The target is FMN dependent NADH:quinone oxidoreductase from Actinomycetota.

Target sequence: MSYLLRVSVSLRGEKSWSLKLRDEFTEQFLAVHPGVEVRDRHTFPIPHLSLAEMVAGQTRVADQTPEQSAAFALGNELSEEVLNASAIVISTPMNNWGPPSSLKAWFDRIINSKTYYREIPALRGIPITFIVASGGIFSFGDTTKHDHLRPLLIECVTRLGADDYVFVNCDPTIPLDAKKLAPDAPESGYLRAQREIPPAAARIRK

Starting nanobody, numbered sequentially along the chain: QVQLQESGGGLVQPGGSLRLSCAASGTIVRNSSLGWYRQAPGKERELVASIFTSGSILYAESVEGRFTISRDNVKNTLYLQMNSLKPEDTAMYYCRDIRRNSWGQGTQVTVSS

Computed backbone of the complex, before any changes:
């Protein structure tokens, strides 16, 4: 095993429910995989994709000009982090029914000619854990029809060949943020998410 | 600095019981993710049982139903109760603070008739 890559999106820092769950996931992963490196990638403040970066990312590495190679430098760095990871955990809130803008910017850079044009797909056999927090309920019930985050996450990783991904769902967080519900209360979205962590971590044996 | 001291190992007959203790200092057992690991001769070190800050407990399949991990917050000590011991449980047993990657020195458990 090389490392666990932790891709994280949080403007709240240590107060983020998805980051608290990421830390619990990490501890359970490291219980089974002692000595594996943990590598962190924060998506904020990855900038939005420029035209030069888009053109360079669509150009096969062997065909890139020196100017395109320079424009692809961030995309290459982020792609190498993904290509060399043994497991990936992506922790994110929902923003406006979809991904935070910085998470989208990260995906814009890792979906490129280097990761797409491969005999063995980039994410084939790489276990991916999504930890998703939202203020309202989006992971179950009638409101799932308004969830545009989980379908996007699935499309992005499966386009790169992912065949092993699971979700840890922390919703709703509004009652927790308002302190109207304790995190360990029976109906807590956080407690439900905590119960999803052990099977998510335990499945990563390879 | 975390320090972990295992004790309670020894020689026991198959079917017997043993309780391992791990006295901790420099960390608070109630607030830590802790685990028991073992290494048999010629094998890699493997997880036996862990207890996390969330309260979740994980057991290896080979010990589930026979071993119980617990902690005593007053004594600041982690325990492993080992029942129905088998010869294949023979190993050096280690206590670990998972987040800090700190290990004890180990205590030998030998299951032999």
């Amino acid at each position: 095993m090389s490392y666990l890559l932790r891709v994280s999106v949080s403007l709240r820092g240590e107060k983020s429910w998805s980051l608290k769950l990421r830390d619990e996931f990490t501890e359970q992963f490291l219980a089974v995989h002692p000595g594996v490196e943990v590598r962190d990638r924060h998506t904020f403040p990855i900038p939005h994709l420029s035209l030069a970066e888009m053109v360079a990312g669509q150009t096969r590495v062997a065909d890139q000009t020196p100017e395109q190679s320079a424009a692809f430098a961030l995309g290459n760095e982020l792609s190498e982090e993904v290509l060399n990871a043994s497991a990936i955990v992506i922790s994110t809130p929902m923003n406006n029914w979809g991904p935070p803008s910085s998470l989208k910017a990260w995906f814009d850079r890792i979906i490129n000619s280097k990761t797409y044009y491969r005999e063995i797909p980039a994410l084939r056999g790489i276990p991916i854990t999504f930890i998703v927090a939202s203020g309202g309920i989006f992971s179950f019930g009638d409101t799932t029809k308004h969830d545009h985050l989980r379908p996007l996450l699935i499309e992005c990783v499966t386009r790169l060949g992912a065949d092993d991904y699971v979700f840890v769902n922390c919703d709703p967080t509004i009652p927790l943020d308002a302190k109207k519900l304790a995190p360990d209360a029976p109906e807590s979205g956080y407690l439900r998410a905590q119960r999803e962590i052990p099977p998510a971590a335990a499945r990563i044996r390879k | 600095q975390v320090q972990l001291q295992e004790s309670g190992g020894g020689l026991v007959q198959p079917g017997g019981s043993l309780r391992l203790s791990c006295a901790a200092s420099g960390t608070i057992v109630r607030n830590s993710s802790l685990g028991w690991y073992r290494q048999a001769p010629g094998k890699e070190r493997e997880l036996v049982a862990s207890i996390f800050t969330s309260g979740s407990i994980l057991y290896a399949e080979s010990v589930e139903g026979r071993f119980t991990i617990s902690r005593d917050n007053v004594k600041n000590t982690l325990y492993l109760q080992m029942n129905s011991l088998k010869p294949e449980d023979t190993a050096m047993y280690y206590c670990r603070d998972i987040r800090r990657n700190s290990w004890g020195q180990g205590t030998q458990v030998t299951v032999s008739s």

All structures and binding outcomes here were predicted by computation, and none came from an assay.

As a result of Ile98→Lys in the binder's CDR3, predicted affinity fell sharply. Ile98 had rested against Glu27, Leu30 and Ala31 on a target helix, and with lysine the complex could not be modelled reliably. A positive charge near Glu27 might look attractive, but it probably suited the nonpolar Leu30 and Ala31 poorly.

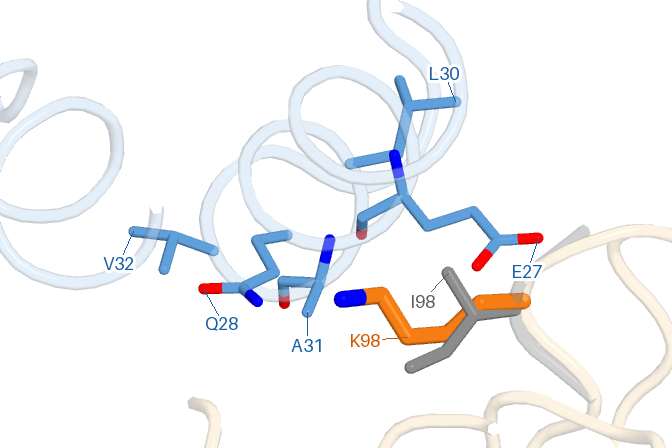
Ile98→Lys is laid onto the earlier pose near target Glu27, Leu30 and Ala31, with the old side chain gray, the new one orange and target residues blue. Each close-up shows one of several predicted models, with close polar atoms joined by dashes; some don't hold up in repeat predictions, and the text doesn't count them.

Next door, the Arg99→Gln variant was predicted to bind much more weakly than the best design so far, still the starting nanobody. Arg99 had only grazed target Glu27, yet the variant had no convincing binding mode. Glutamine may have given up a charge attraction without offering anything in return.

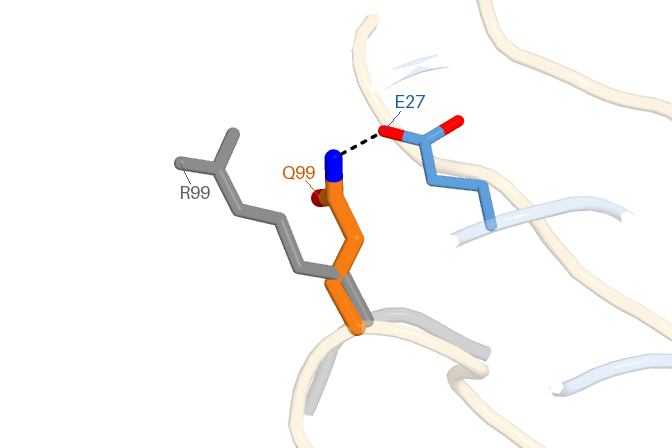
Arg99→Gln is shown with target Glu27.

Arg99→Ile was evaluated at the same position, and the prediction was favorable. Isoleucine packed against target Glu27, presumably along the nonpolar stem of that side chain. Binder Ser33 lost its hydrogen bond to Glu27, while Thr53 in CDR2 gained packing and two hydrogen bonds with it, one involving backbone. The benefit may have come as much from this rearrangement as from the isoleucine itself. Ile99 was carried forward.

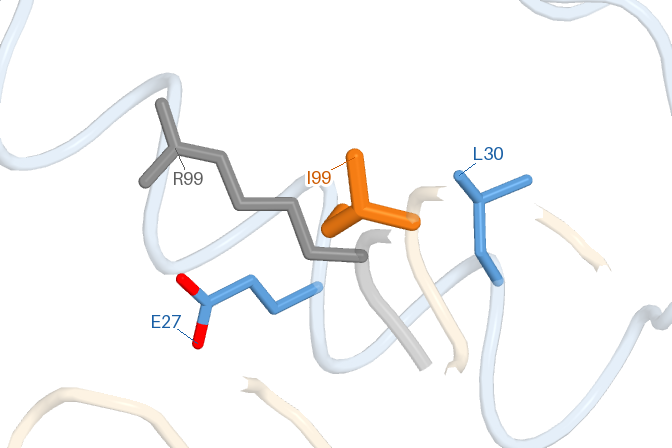
Arg99→Ile is shown with target Glu27 and Leu30.

In silico, Phe52→Tyr/Ile98→Lys/Ile99→Thr lowered affinity greatly and left no dependable pose. Phe52 in CDR2 had covered target Glu27, Gln28 and Ala31, while Ile98 met Leu30 and Ala31, and Ile99 met Glu27. All three mutations added polarity to packing side chains, although Lys98, already harmful alone, could have been enough.

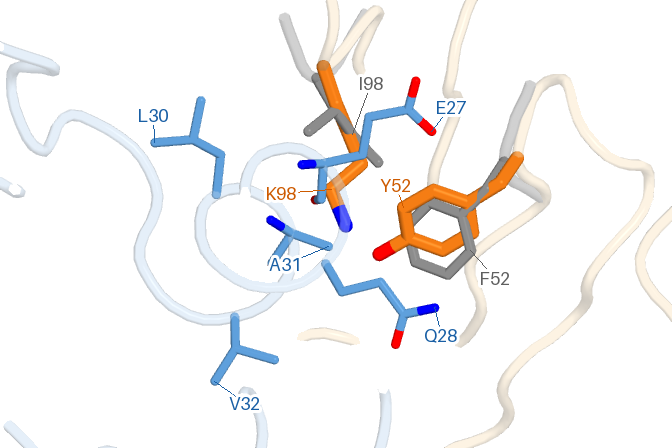
Phe52→Tyr and Ile98→Lys are laid onto the earlier pose near target Glu27, Gln28, Leu30 and Ala31.

With Phe52→Leu in place, the binder was expected to hold the target far more loosely. No clear docking arrangement remained. Leucine is also hydrophobic, so the contact with target Glu27, Gln28 and Ala31 seemed to need the breadth of a flat ring.

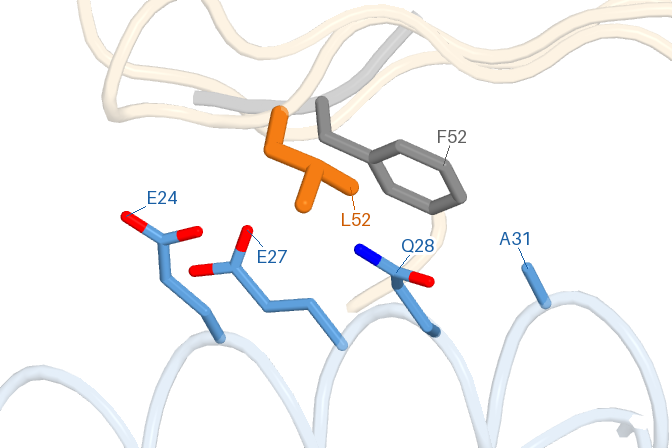
Phe52→Leu is shown with target Glu24, Glu27, Gln28 and Ala31.

Following Ser50→Arg/Phe52→Gln/Ile98→Val, computed affinity dropped steeply, and the binder could not be placed with confidence. Its Ser50 had sat just within reach of target Ala31, where a long, charged arginine may not have fitted. The other mutations removed the ring and shortened the isoleucine that flanked the same alanine, so no single cause could be identified.

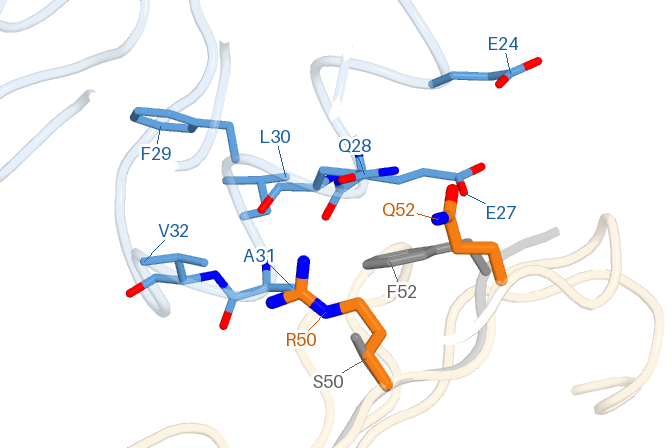
Phe52→Gln and Ser50→Arg are laid onto the earlier pose near target Glu27, Gln28, Ala31 and Val32.

Set against the best design so far, the Ser33→Leu/Ser54→Gly/Asn101→Lys variant was modelled as much weaker, with its position on the target unresolved. Ser33 in CDR1 had lain against target Glu27, whereas Ser54 only brushed Glu24 and Gln194, and Asn101 brushed Gly35 in a target loop. Crowding of Glu27 by leucine was one plausible cause, but the mutations were not separated.

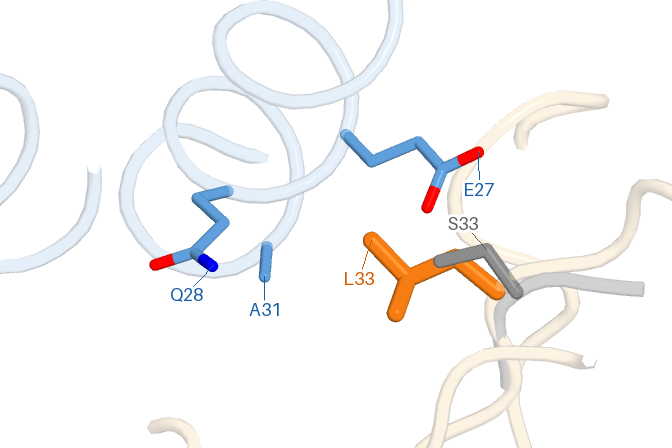
Ser33→Leu is laid onto the earlier pose near target Glu27, Gln28 and Ala31.

Ser33→Val/Ser50→Phe/Ser56→Asn was assessed next, and the computed verdict was strongly unfavorable. These binder serines had faced target Glu27, Ala31 and Gln28 respectively, the last two making only slight contact. All three grew, and no trustworthy complex emerged. Their small size may have been what let the helix come close.

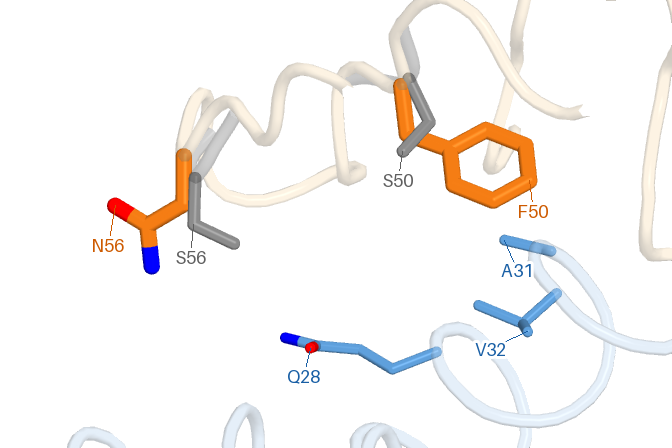
Ser56→Asn and Ser50→Phe are laid onto the earlier pose near target Gln28, Ala31 and Val32.

By calculation, Ser33→Tyr alone cut affinity severely. The serine's contact with target Glu27 gave way to an uncertain pose. This was more direct evidence that binder position 33 had little room, at least for anything as large as an aromatic ring.

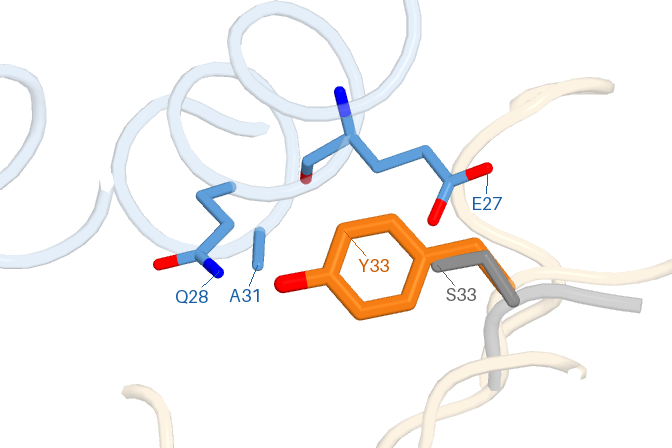
Ser33→Tyr is laid onto the earlier pose near target Glu27, Gln28 and Ala31.

Once Ser33→Asp/Thr53→Val/Ser54→Asn was introduced, predicted binding became far looser, without a well-defined interface. Asp33 would have put a negative charge beside target Glu27, and valine, though shaped like threonine, lacks the hydroxyl for hydrogen bonding to that glutamate. Either could have masked whatever Asn54 did near target Glu24.

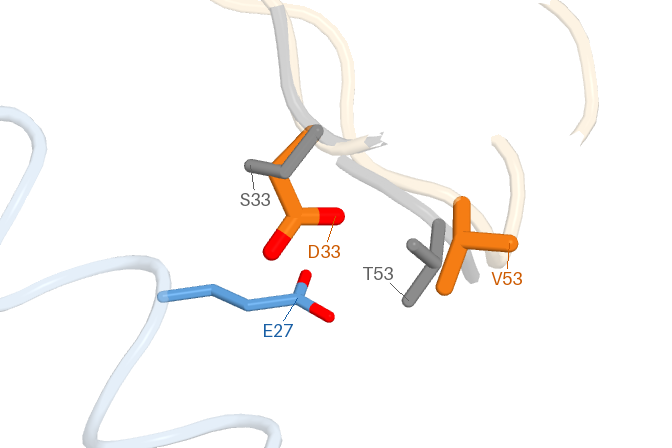
Ser33→Asp and Thr53→Val are laid onto the earlier pose near target Glu27.

As a result of Ser33→Gly/Phe52→Asp/Arg96→Lys, modelled affinity decreased greatly, and no reliable pose was found. Arg96 in CDR3 had hydrogen bonded to the backbone of target Leu30 and leaned on Pro34. Lysine kept the charge but perhaps not the geometry. The variant also removed the serine side chain beside Glu27 and swapped the Phe52 ring for an acid, so the blame could not be assigned.

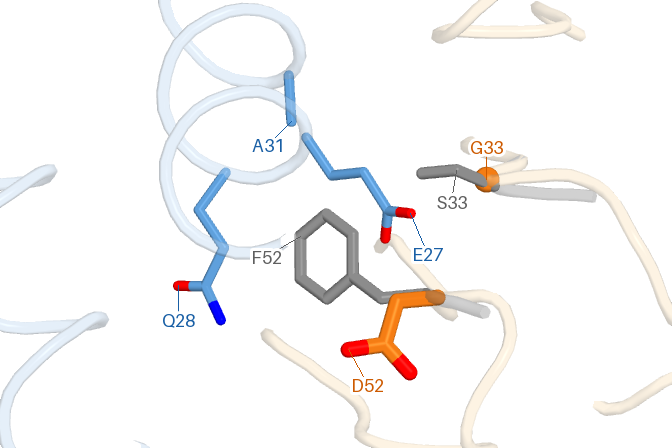
Phe52→Asp and Ser33→Gly are laid onto the earlier pose near target Glu27, Gln28 and Ala31.

Compared with the best design so far, the Phe52→Asn variant was predicted to bind far more weakly. It did not dock convincingly, probably because a small polar amide could not cover target Glu27, Gln28 and Ala31 as the ring had.

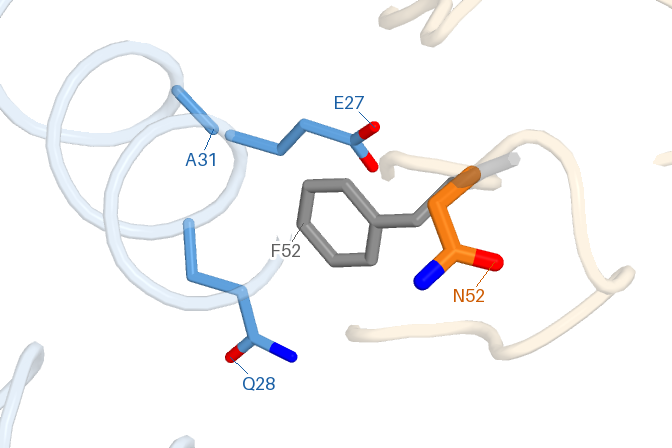
Phe52→Asn is laid onto the earlier pose near target Glu27, Gln28 and Ala31.

Ile98→Leu was evaluated, and the predicted effect was highly unfavorable. Size and hydrophobicity were preserved, yet the binding mode became uncertain. Isoleucine branches closer to the backbone than leucine does, which suggested that the fit against target Leu30 and Ala31 depended on exact shape.

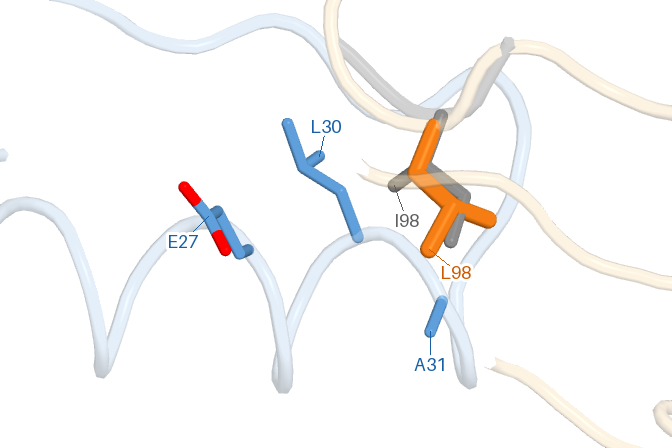
Ile98→Leu is laid onto the earlier pose near target Glu27, Leu30 and Ala31.

In silico, Ser54→Asn on its own raised affinity greatly. The binder's serine had scarcely reached target Glu24 and Gln194, whereas the longer asparagine formed a hydrogen bond with Glu24. An amide is a good donor to a carboxylate, and this apparently outweighed the loss of Thr53's packing against target Glu27. Asn54 joined Ile99 in the best design so far. Its earlier failure alongside Asp33 and Val53 therefore probably lay with one or both of those companions.

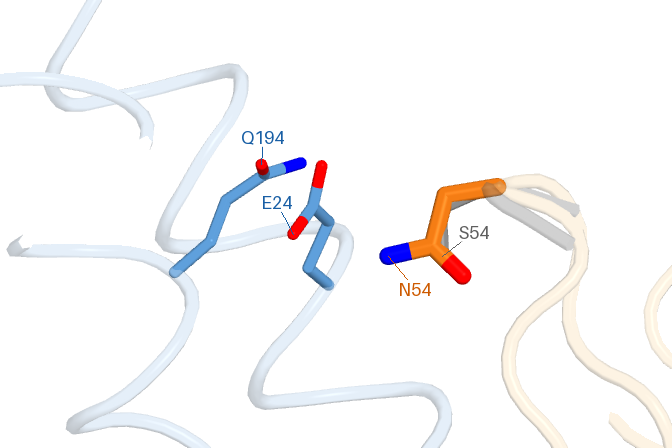
Ser54→Asn is shown with target Glu24 and Gln194.

With Ser33→Asn/Asn54→Asp/Ser56→Asn installed, the binder was expected to bind much more loosely, and its placement became unclear. Asp54 replaced the hydrogen bond donor to target Glu24 with a like charge, making repulsion a reasonable explanation. The larger side chains facing target Glu27 and Gln28 may also have contributed.

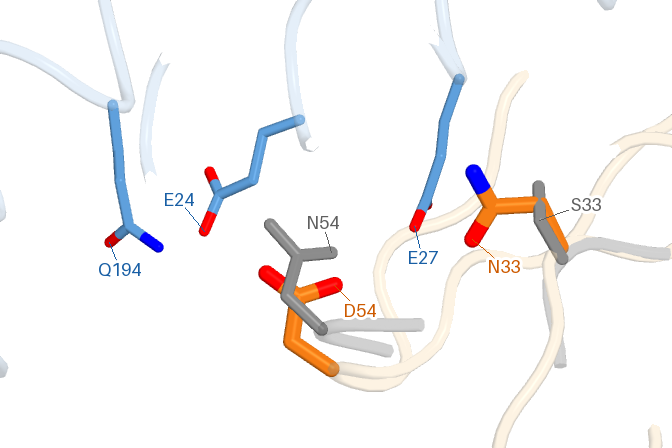
Asn54→Asp and Ser33→Asn are laid onto the earlier pose near target Glu24, Glu27 and Gln194.

Following Ser33→Ala/Ile57→Leu/Arg100→Lys, predicted affinity increased, and all three mutations were kept. Ala33 sat against target Glu27 as serine had, while binder positions 57 and 100 made no consistent target contact before or after. Shedding a hydroxyl that no longer bonded to Glu27 may have helped, but the contacts did not explain the gain, and no variant isolated its source.

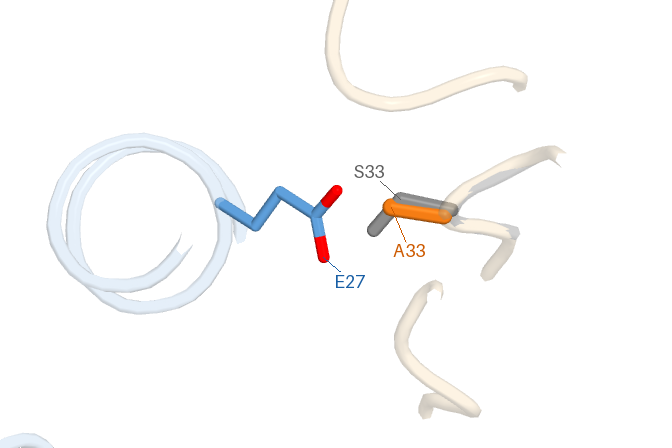
Ser33→Ala is shown with target Glu27.

Retested against this new best design so far, the Phe52→Leu variant was computed to bind much more weakly. This time a pose was available: leucine kept the contact with target Gln28 but lost Glu27 and Ala31. That supported the idea that the ring was needed to span neighboring turns of the helix, and Phe52 stayed.

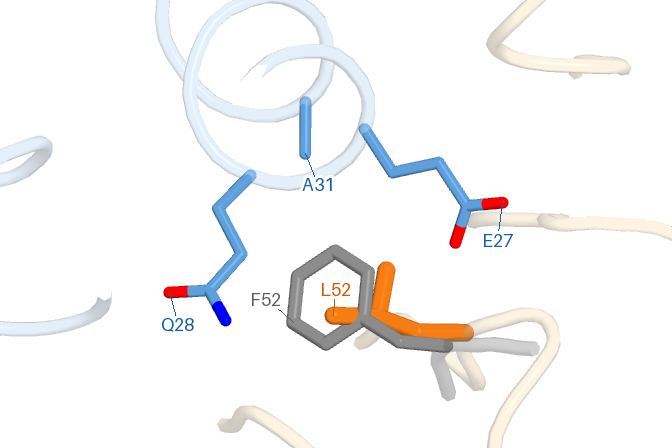
Phe52→Leu is shown with target Glu27, Gln28 and Ala31.

The best design overall carried Ser33→Ala/Ser54→Asn/Ile57→Leu/Arg99→Ile/Arg100→Lys. It had a confidently modelled interface and was predicted to bind far better than the starting nanobody.

Final sequence: QVQLQESGGGLVQPGGSLRLSCAASGTIVRNSALGWYRQAPGKERELVASIFTNGSLLYAESVEGRFTISRDNVKNTLYLQMNSLKPEDTAMYYCRDIIKNSWGQGTQVTVSS

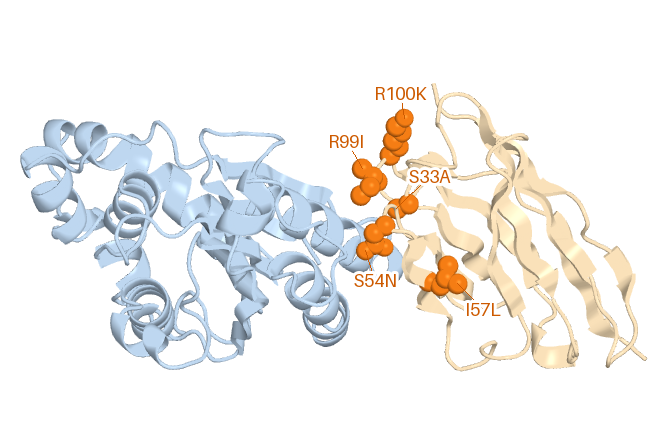
The whole final complex is shown with the target pale blue, the binder pale orange and the side chains that differ from the start as orange spheres.

For this target, the predictions favored a closely fitted nonpolar surface against the helix at Glu27, Gln28, Leu30 and Ala31. On the binder, that meant phenylalanine at 52, isoleucine at 98 and 99, and a small residue such as alanine or serine at 33. They also favored neutral hydrogen bond donors facing the target's acids, with Thr53 serving Glu27 and Asn54 serving Glu24. Binder Tyr37 and Arg96 bonded to the target backbone at Ala31 and Leu30, and Leu47 and Trp103 rested on Ala31 and Pro34, although none of these four was tested alone.

The clearest things to avoid were losing the binder's ring at 52, changing the charge or even the branching at 98, and placing glutamine at 99 or tyrosine at 33. Acidic residues facing target Glu24 or Glu27 and bulky ones at binder position 50 also looked unfavorable in the predictions, though that evidence came only from combined mutations.